# Mutating a minibinder against a Lachnospiraceae CDI immunity protein

The starting design was a 65-residue minibinder, an N-terminal loop followed by two helices, set against a CDI immunity protein domain-containing protein from Lachnospiraceae.

Target: MNNDDKIFEILENQREFDRYFLKKCPRDAVAETFTEYVNSNCFLELLDKMKNKTSDWNVGYGMLFPEDFDDPDNPDDEENIGENNICFFSGPDYDDVEDIIGYEEFYKYLVPACEFYLEHRHPEHKEIVEQKLKEIREAYGLK

Starting design: SRRPKLSAEQIEEEKEEIEEGIEEISEFMARHEGTMSEEIREALERILETLRSLLEVLYEEQAEQ

Computed backbone of the complex, before any changes:
């Protein structure tokens, strides 16, 4: 596949996921971050980070867990995310969007993102994704 | 905002990735100038604008170090 085909594919993949997911997730930073995650080559590793409550981010978007982001020496810091929450951000600083959501709400959005991944990207990963979803649910204490 | 600070190594790595992406998209747009749909052109221009804004953030963080 040449570079021209790659760019068209990237654009179409992002638009395909957005048409599916934006009506299921009203949290803009969550949806933008999941667009990148579902279309990436490392989605299975990102599911492991969600289970292990390990932040993953770059200059343009990210998923932050209080376990490695919050300042334990300053529990009243307004920048702290707070126990059992997850913070998503997206965009350049001047246009940053942030969403802080709890585990139950996060899992509610994660399930349809995984369903899309299995149906439209890697159906061969069905068993491993289902196992990782179970592990995430258990790590978050969800019923 | 809760955006974490990047290390000097992370700043250089992301700058290189963003600069490469800008170059690839710009060359693609030049090759397809006469045949590209307006919808695709506008989508790519928005991506370029975002990448350039992120690059500016990285240069500003680098200057603060």
């Amino acid at each position: 596949m040449n570079n021209d085909d790659k760019i068209f594919e990237i654009l179409e993949n992002q638009r395909e996921f957005d048409r599916y997911f934006l009506k299921k997730c009203p949290r803009d930073a969550v949806a933008e971050t999941f667009t990148e995650y579902v279309n990436s080559n490392c989605f299975l590793e990102l599911l492991d980070k969600m289970k292990n409550k390990t932040s993953d981010w770059n200059v343009g978007y990210g998923m932050l867990f209080p376990e490695d982001f919050d300042d334990p020496d300053n529990p009243d810091d307004e920048e702290n995310i707070g126990e059992n929450n997850i913070c998503f951000f997206s965009g350049p600083d001047y246009d940053d969007v942030e969403d802080i959501i709890g585990y139950e709400e996060f899992y509610k959005y994660l399930v349809p993102a995984c369903e899309f991944y299995l149906e439209h990207r890697h159906p061969e990963h069905k068993e491993i994704v289902e196992q990782k979803l179970k592990e995430i649910r258990e790590a978050y204490g969800l019923k | 905002s809760r955006r974490p600070k990047l290390s000097a190594e992370q700043i250089e790595e992301e700058k290189e990735e963003i600069e490469e992406g800008i170059e690839e998209i710009s060359e693609f747009m030049a090759r397809h100038e006469g045949t590209m749909s307006e919808e695709i052109r506008e989508a790519l221009e928005r991506i370029l604008e975002t990448l350039r804004s992120l690059l500016e953030v990285l240069y500003e963080e680098q200057a603060e170090q």

The binder's loop lay over target Trp57, Phe69 and Phe89, with its arginines reaching nearby acidic residues. The helices covered target Val59 and Pro92 at one end and, at the other, a helical patch running from target Asp4 to Arg15.

Nothing was measured in the lab: every structure and outcome came from a prediction model. Each variant was built on, and compared with, the best design so far, called the template.

## Arg2 to Lys, Glu14 to Pro

Loop residue Arg2 formed a salt bridge with target Glu98 and several hydrogen bonds, while Glu14, in helix 1, bonded to the target's Val59 backbone. By the model, this variant was less likely to bind. Lys2 kept only packing contacts, and Pro14 had no steady partner. Lost polar bonds or proline's strain on a helix could explain this.

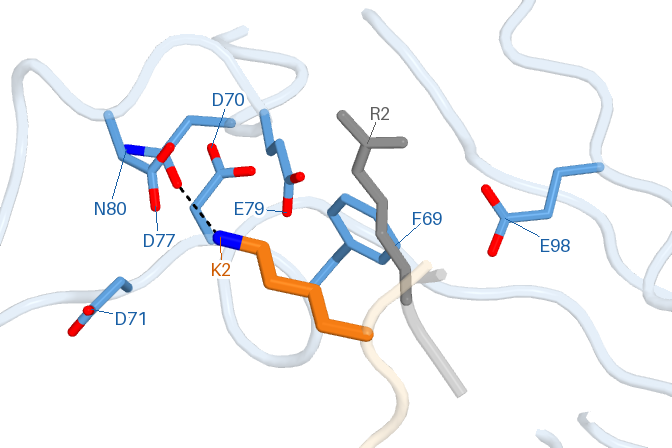
Arg2 to Lys near target Phe69, Glu79 and Glu98, with the old side chain gray, the new one orange and target residues blue. Only one of the repeated predictions is pictured each time, with dashes for its possible hydrogen bonds; a bond that most other predictions lack is treated as absent in the text.

## Leu6 to Phe, Leu54 to Glu

Leu6, in the loop, rested on target Trp57 and Val59; Leu54, in helix 2, on target Val59, Gly60 and Pro92. The predicted likelihood of binding hardly moved, and the template stayed. Phe6 added target Asn58 while Glu54 gave up target Gly60, perhaps an even trade.

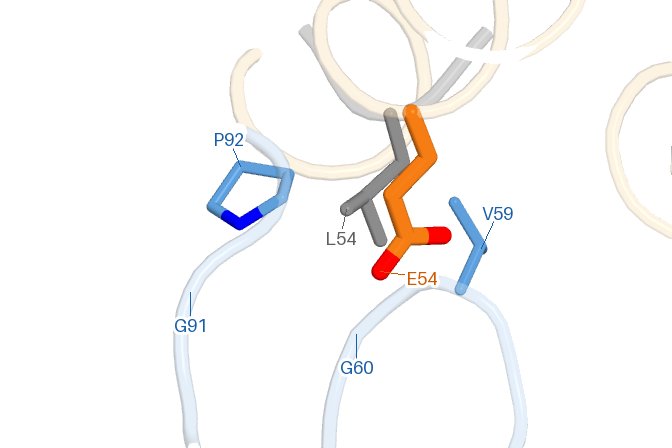
Leu54 to Glu beside target Val59, Gly60 and Pro92.

## Ile40 to Asp, Leu54 to Asn

In helix 2, Ile40 touched target Leu11, and Leu54 covered target Val59, Gly60 and Pro92. The model found this pair more likely to bind, and both entered the template. Asp40 kept the leucine contact and formed a salt bridge with target Arg15, despite target Glu12 nearby. Asn54 retained only the valine, so the new charge pair is the more plausible cause.

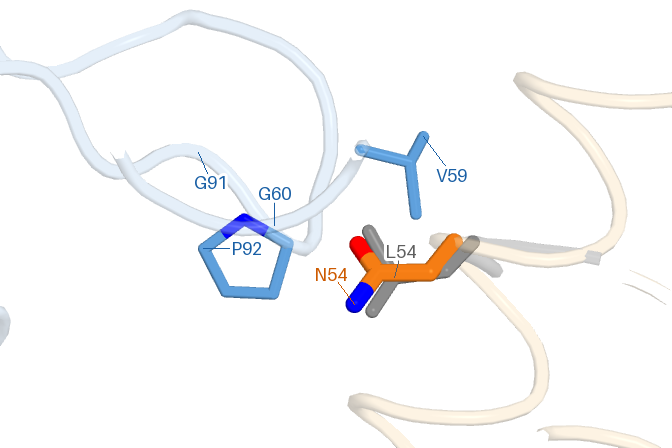
Leu54 to Asn beside target Val59, Gly60 and Pro92.

## Ser1 to Tyr, Arg2 to Ser, Glu24 to Arg

Ser1 bonded to target Asp96, Arg2 paired with target Glu98, and Glu24, in helix 1, grazed target Asn3, Lys6 and Ile7. Binding became less likely in the model. Tyr1 packed against target Leu64 and Phe69, among others, but Ser2 made just a hydrogen bond to target Glu79, and Arg24 remained peripheral. The added packing probably could not replace Arg2's network.

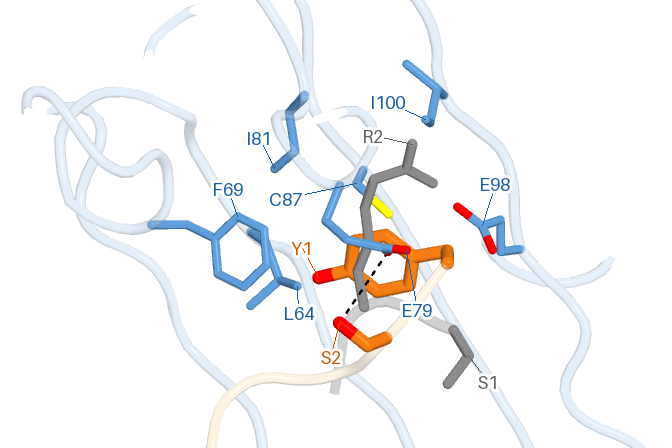
Arg2 to Ser and Ser1 to Tyr near target Phe69, Glu79 and Glu98.

## Ser1 to Asp, Asp40 to Gly

Ser1 bonded to target Asp96, and Asp40 held target Leu11 and Arg15. The variant was far less likely to bind, by the model. Asp1 sat close to the like-charged target Glu98, and Gly40 lost both partners. Repulsion, the missing salt bridge and glycine's flexibility may all have contributed.

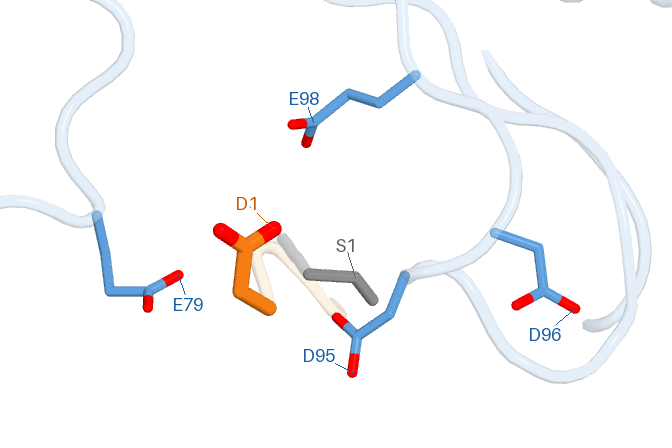
Ser1 to Asp near target Asp96 and Glu98.

## Arg3 to Phe, Ser53 to Tyr, Leu58 to Tyr

Loop residue Arg3 paired with target Asp96 and bonded to the target backbone. In helix 2, Ser53 met target Pro92 and Asp93, and Leu58 met target Val59. The model rated binding less likely. Both tyrosines found packing, but Phe3 only skimmed the target and the binder shifted, suggesting that Arg3 had anchored it.

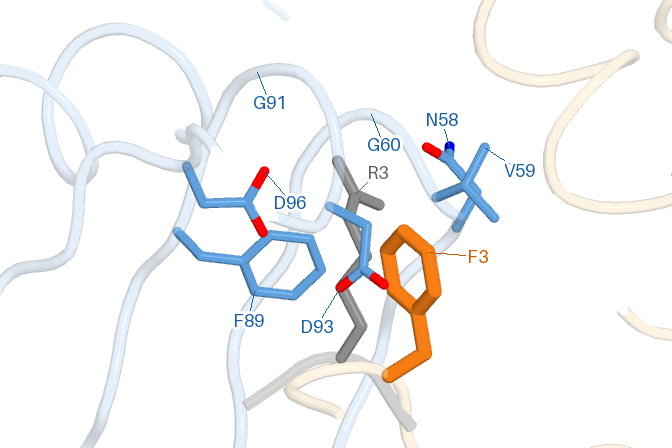
Arg3 to Phe near target Phe89, Gly91 and Asp96.

## Glu24 to Tyr, Phe28 to Trp, Val57 to Ile

In helix 1, Glu24 brushed the target while Phe28 lay on target Asp4, Ile7 and Phe8. Val57, in helix 2, touched target Val59. This combination was predicted less likely to bind. All three larger residues added contacts, although binder His32 lost its hydrogen bond to target Asp4. The contacts do not clearly explain the decline.

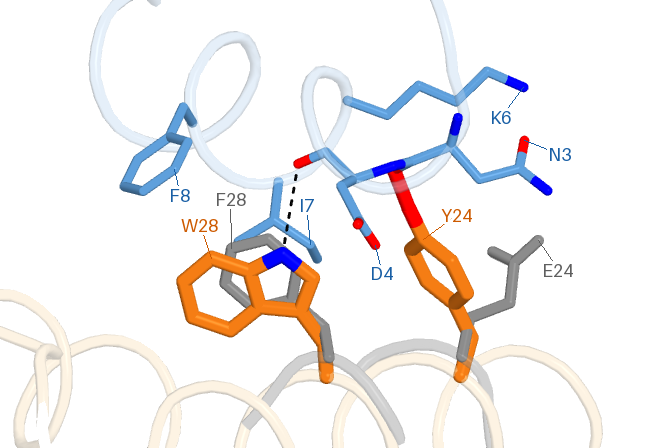
Phe28 to Trp and Glu24 to Tyr against target Asn3, Asp4, Ile7 and Phe8.

## Glu39 to Arg, Leu44 to Phe, Glu49 to Asp

Along helix 2, Glu39 paired with target Arg15, Leu44 touched target Leu11, and Glu49 had no lasting contact. Modelled binding was about as likely as before, so none was kept. Arg39 faced a like charge, but Phe44 reached target Ile7 as well, possibly compensating. Asp49 stayed unengaged.

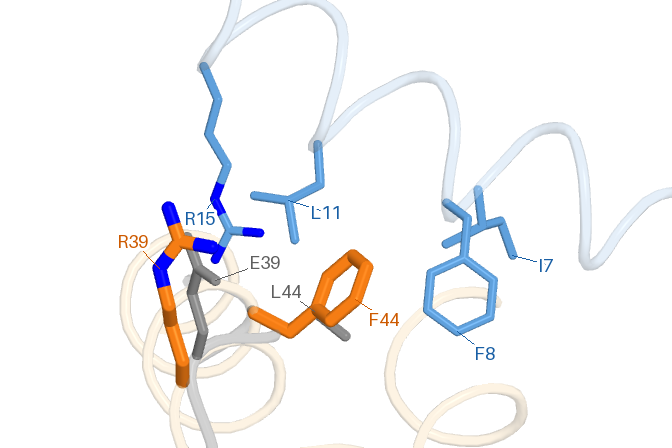
Glu39 to Arg and Leu44 to Phe near target Ile7, Leu11 and Arg15.

## Leu6 to Lys, Ala43 to Asp, Glu60 to Arg

Leu6 now only grazed target Trp57 and Val59. In helix 2, Ala43 skimmed target Leu11 and Arg15, and Glu60 had no steady partner. The result was more likely to bind, by the model, and became the template. Asp43 formed a salt bridge with target Arg15, as did Arg60 with target Asp93. Binder Lys6 settled on target Val59, and the loop rearranged its hydrogen bonds. Matching charges at both ends probably helped.

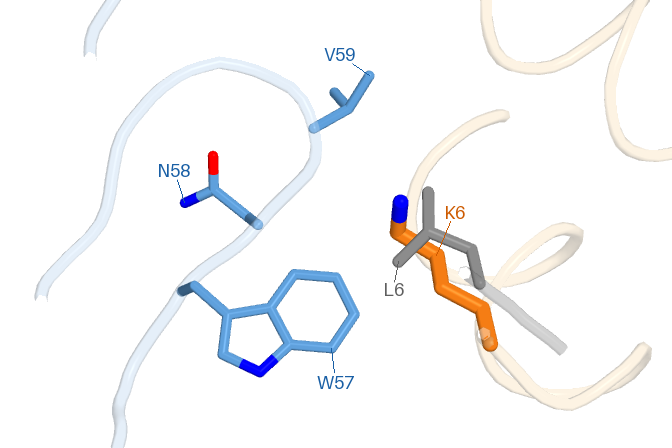
Leu6 to Lys beside target Trp57, Asn58 and Val59.

## Glu24 to Thr, Leu58 to Phe

In this template Glu24 paired with target Lys6, and Leu58 still rested on target Val59. The predicted chance of binding fell sharply. Thr24 merely brushed target Ile7, Phe58 made no steady contact, and the loop lost its new bonds. Losing a salt bridge and a hydrophobic contact together may account for the drop.

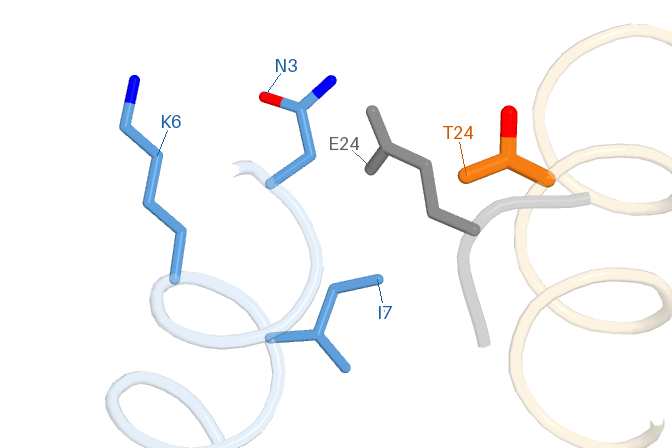
Glu24 to Thr near target Asn3, Lys6 and Ile7.

## Ile18 to Ser, Arg60 to Lys

Ile18, in helix 1, scarcely reached target Val59, while Arg60 paired with target Asp93. The model judged the variant less likely to bind. Neither replacement held on to the target, although Lys60 kept the charge. Arginine's longer reach may matter here, and serine may have weakened the binder's own packing.

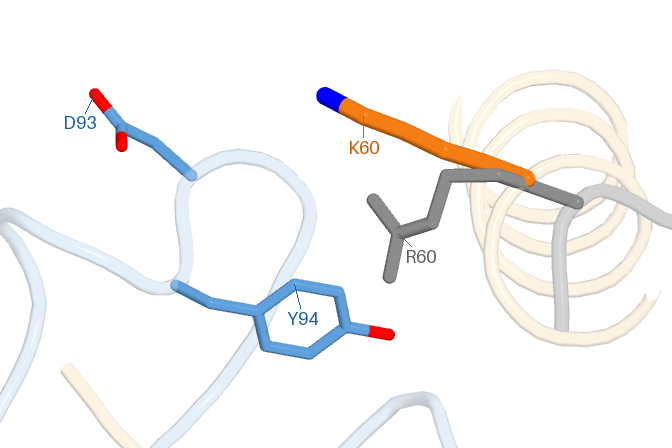
Arg60 to Lys near target Asp93 and Tyr94.

## His32 to Asn, Asp43 to Thr, Ile47 to Arg

His32, in helix 1, contacted target Asp4 and Phe8. In helix 2, Asp43 paired with target Arg15, and Ile47 grazed target Leu11 and Gln14. Binding was much less likely, according to the model. Asn32 kept its hydrogen bond to the aspartate, and Arg47 engaged target Gln14 and Glu36, but Thr43 lost the salt bridge. That loss is a plausible cause, though it was not tested alone.

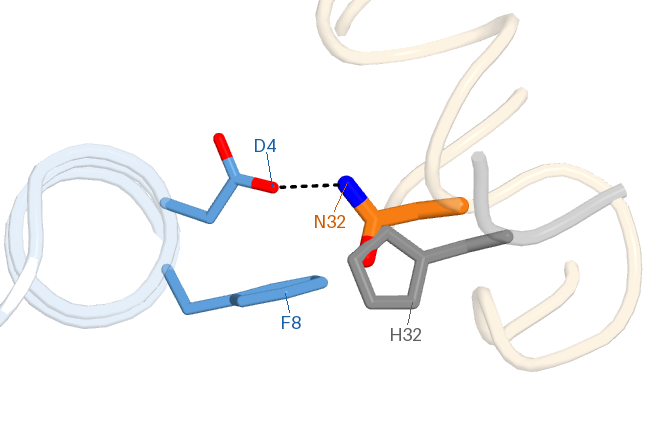
His32 to Asn beside target Asp4 and Phe8.

## Arg3 to Glu

Arg3 paired with target Asp96 and bonded to the backbone of target Val59 and Gly91. This single mutation made predicted binding far less likely. Glu3 still lay on target Phe89 and found the target's Gly60 backbone, but the original bonds were gone. A negative charge appears poorly suited to this acidic site.

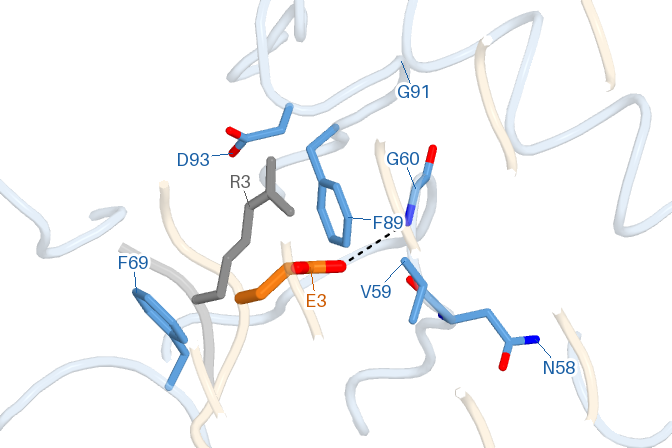
Arg3 to Glu among target Val59, Gly60, Phe89 and Asp93.

## Glu39 to Met, Leu58 to Tyr

Glu39 formed a salt bridge with target Arg15, and Leu58 touched target Val59. By the model, the pair was much less likely to bind. Both new residues kept their neighbours, but Met39 could not pair charges. Since the earlier Arg39 variant lost that bridge without an overall penalty, the ring at position 58 or the loop's altered bonding may have mattered more.

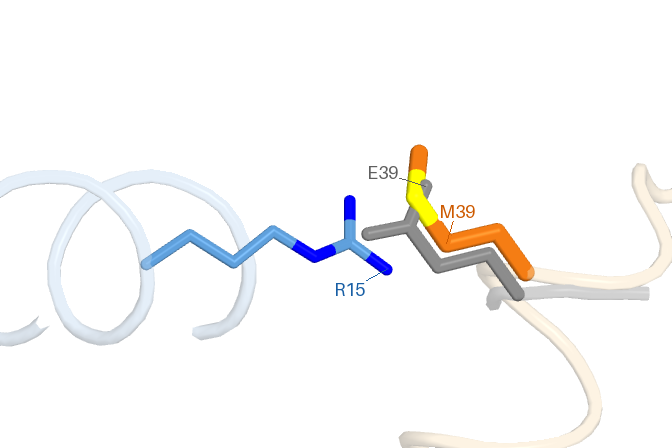
Glu39 to Met beside target Arg15.

## Ser53 to Lys

Ser53 lightly touched target Pro92 and Tyr94. The variant was more likely to bind in the model and was carried forward. Lys53 only grazed the tyrosine, so direct contacts do not explain the gain. Longer-range attraction to the target's acidic loop is one possibility.

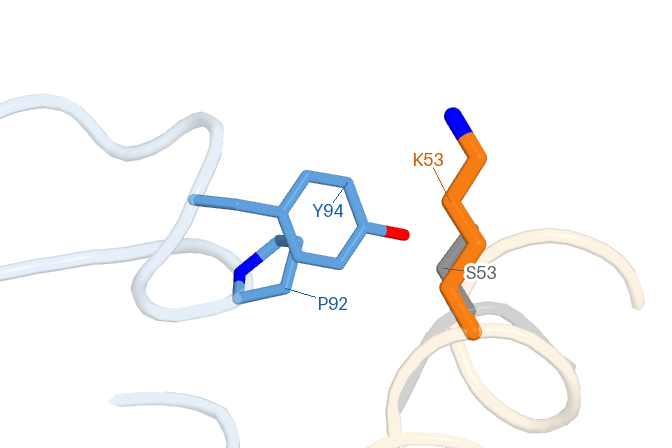
Ser53 to Lys near target Pro92 and Tyr94.

## Arg3 to Gln, Lys5 to Pro, Glu14 to Gln

Arg3 paired with target Asp96, loop residue Lys5 brushed target Trp57, and Glu14 met target Asn58 and Val59. The model made this variant less likely to bind. Binder Pro5 and Gln14 kept the same neighbours, while Gln3 reduced the salt bridge to a hydrogen bond. The loop's loss of positive charge probably hurt.

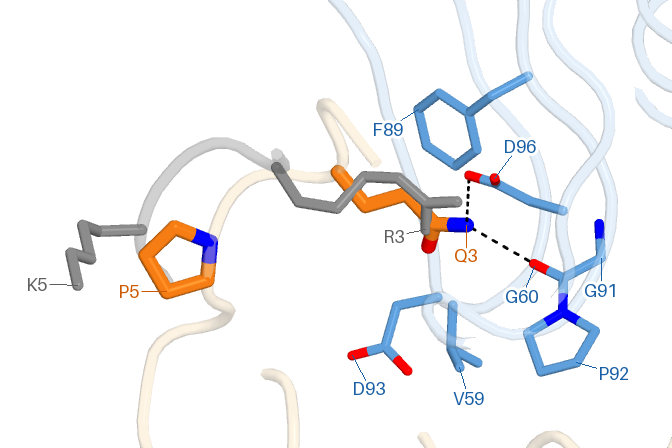
Arg3 to Gln and Lys5 to Pro, with target Phe89, Asp93 and Asp96.

## Arg3 to Gln, Gly21 to Met, Arg31 to Lys

Arg3 held target Asp96. In helix 1, Gly21 had no steady contact and Arg31 paired with target Asp4. Predicted binding was again less likely. Met21 reached target Ile10 and Lys31 preserved its salt bridge, leaving the uncharged Gln3 as the likeliest cause.

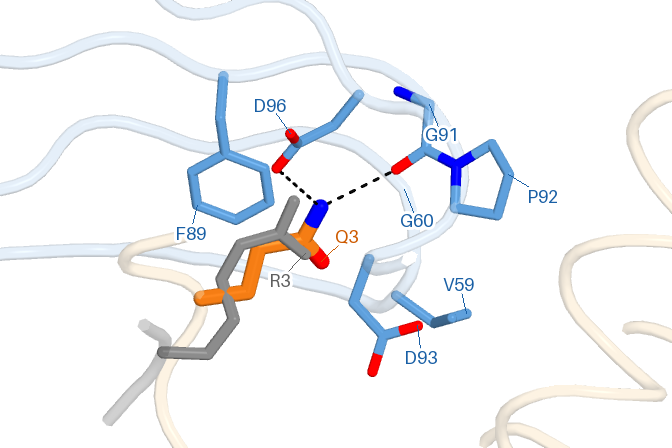
Arg3 to Gln near target Phe89, Gly91 and Asp96.

## Glu24 to Leu, Arg31 to Lys

Glu24 and Arg31 formed salt bridges with target Lys6 and Asp4, respectively. The model left the likelihood of binding essentially unchanged, and the template stood. Leu24 packed against target Asn3 and Ile7, perhaps offsetting the lost charge pair. Lys31 kept its bridge, and its apparent tolerance here supports suspecting Gln3 in the previous variant.

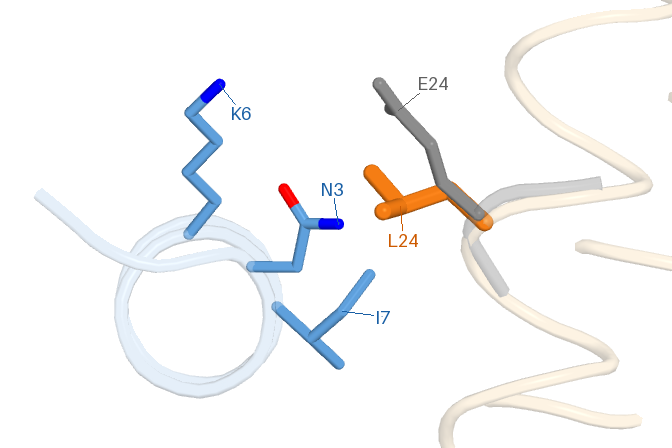
Glu24 to Leu near target Asn3, Lys6 and Ile7.

## The final design and what the predictions favor

The best design carried Leu6 to Lys, Ile40 to Asp, Ala43 to Asp, Ser53 to Lys, Leu54 to Asn and Glu60 to Arg. By the model, it was far more likely to bind than the start, with a confidently predicted interface.

Final design: SRRPKKSAEQIEEEKEEIEEGIEEISEFMARHEGTMSEEDREDLERILETLRKNLEVLYREQAEQ

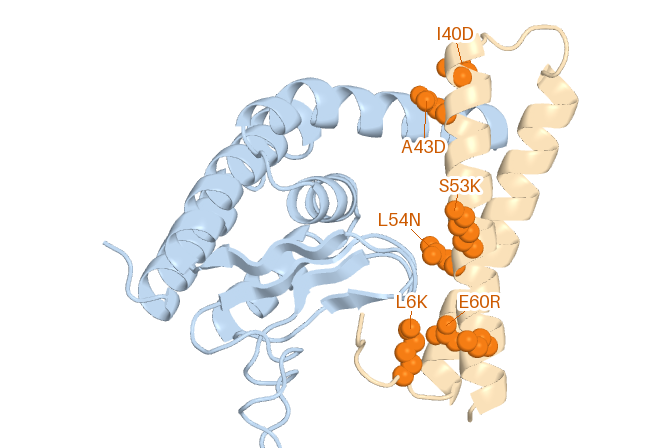
The final complex, with the target pale blue, the binder pale orange and side chains that differ from the start as orange spheres.

The predictions favor a binder whose charges complement two target regions. Toward the acidic loops, they favor positive side chains: most clearly Arg3, along with Arg2, Lys53 and Arg60. Around target Arg15, they favor acids at binder positions 40 and 43. Hydrophobic contacts support these pairs, with binder Pro4 on target Trp57 and Phe69, Phe28 and Leu44 on the helical patch, and Val57 and Leu58 on target Val59.

The clearest thing to avoid is an acid at binder position 3. Variants with several mutations also argue, less directly, against a neutral residue there, replacing Arg2, an acid at position 1, losing Asp40 or Asp43, and an aromatic ring at position 58.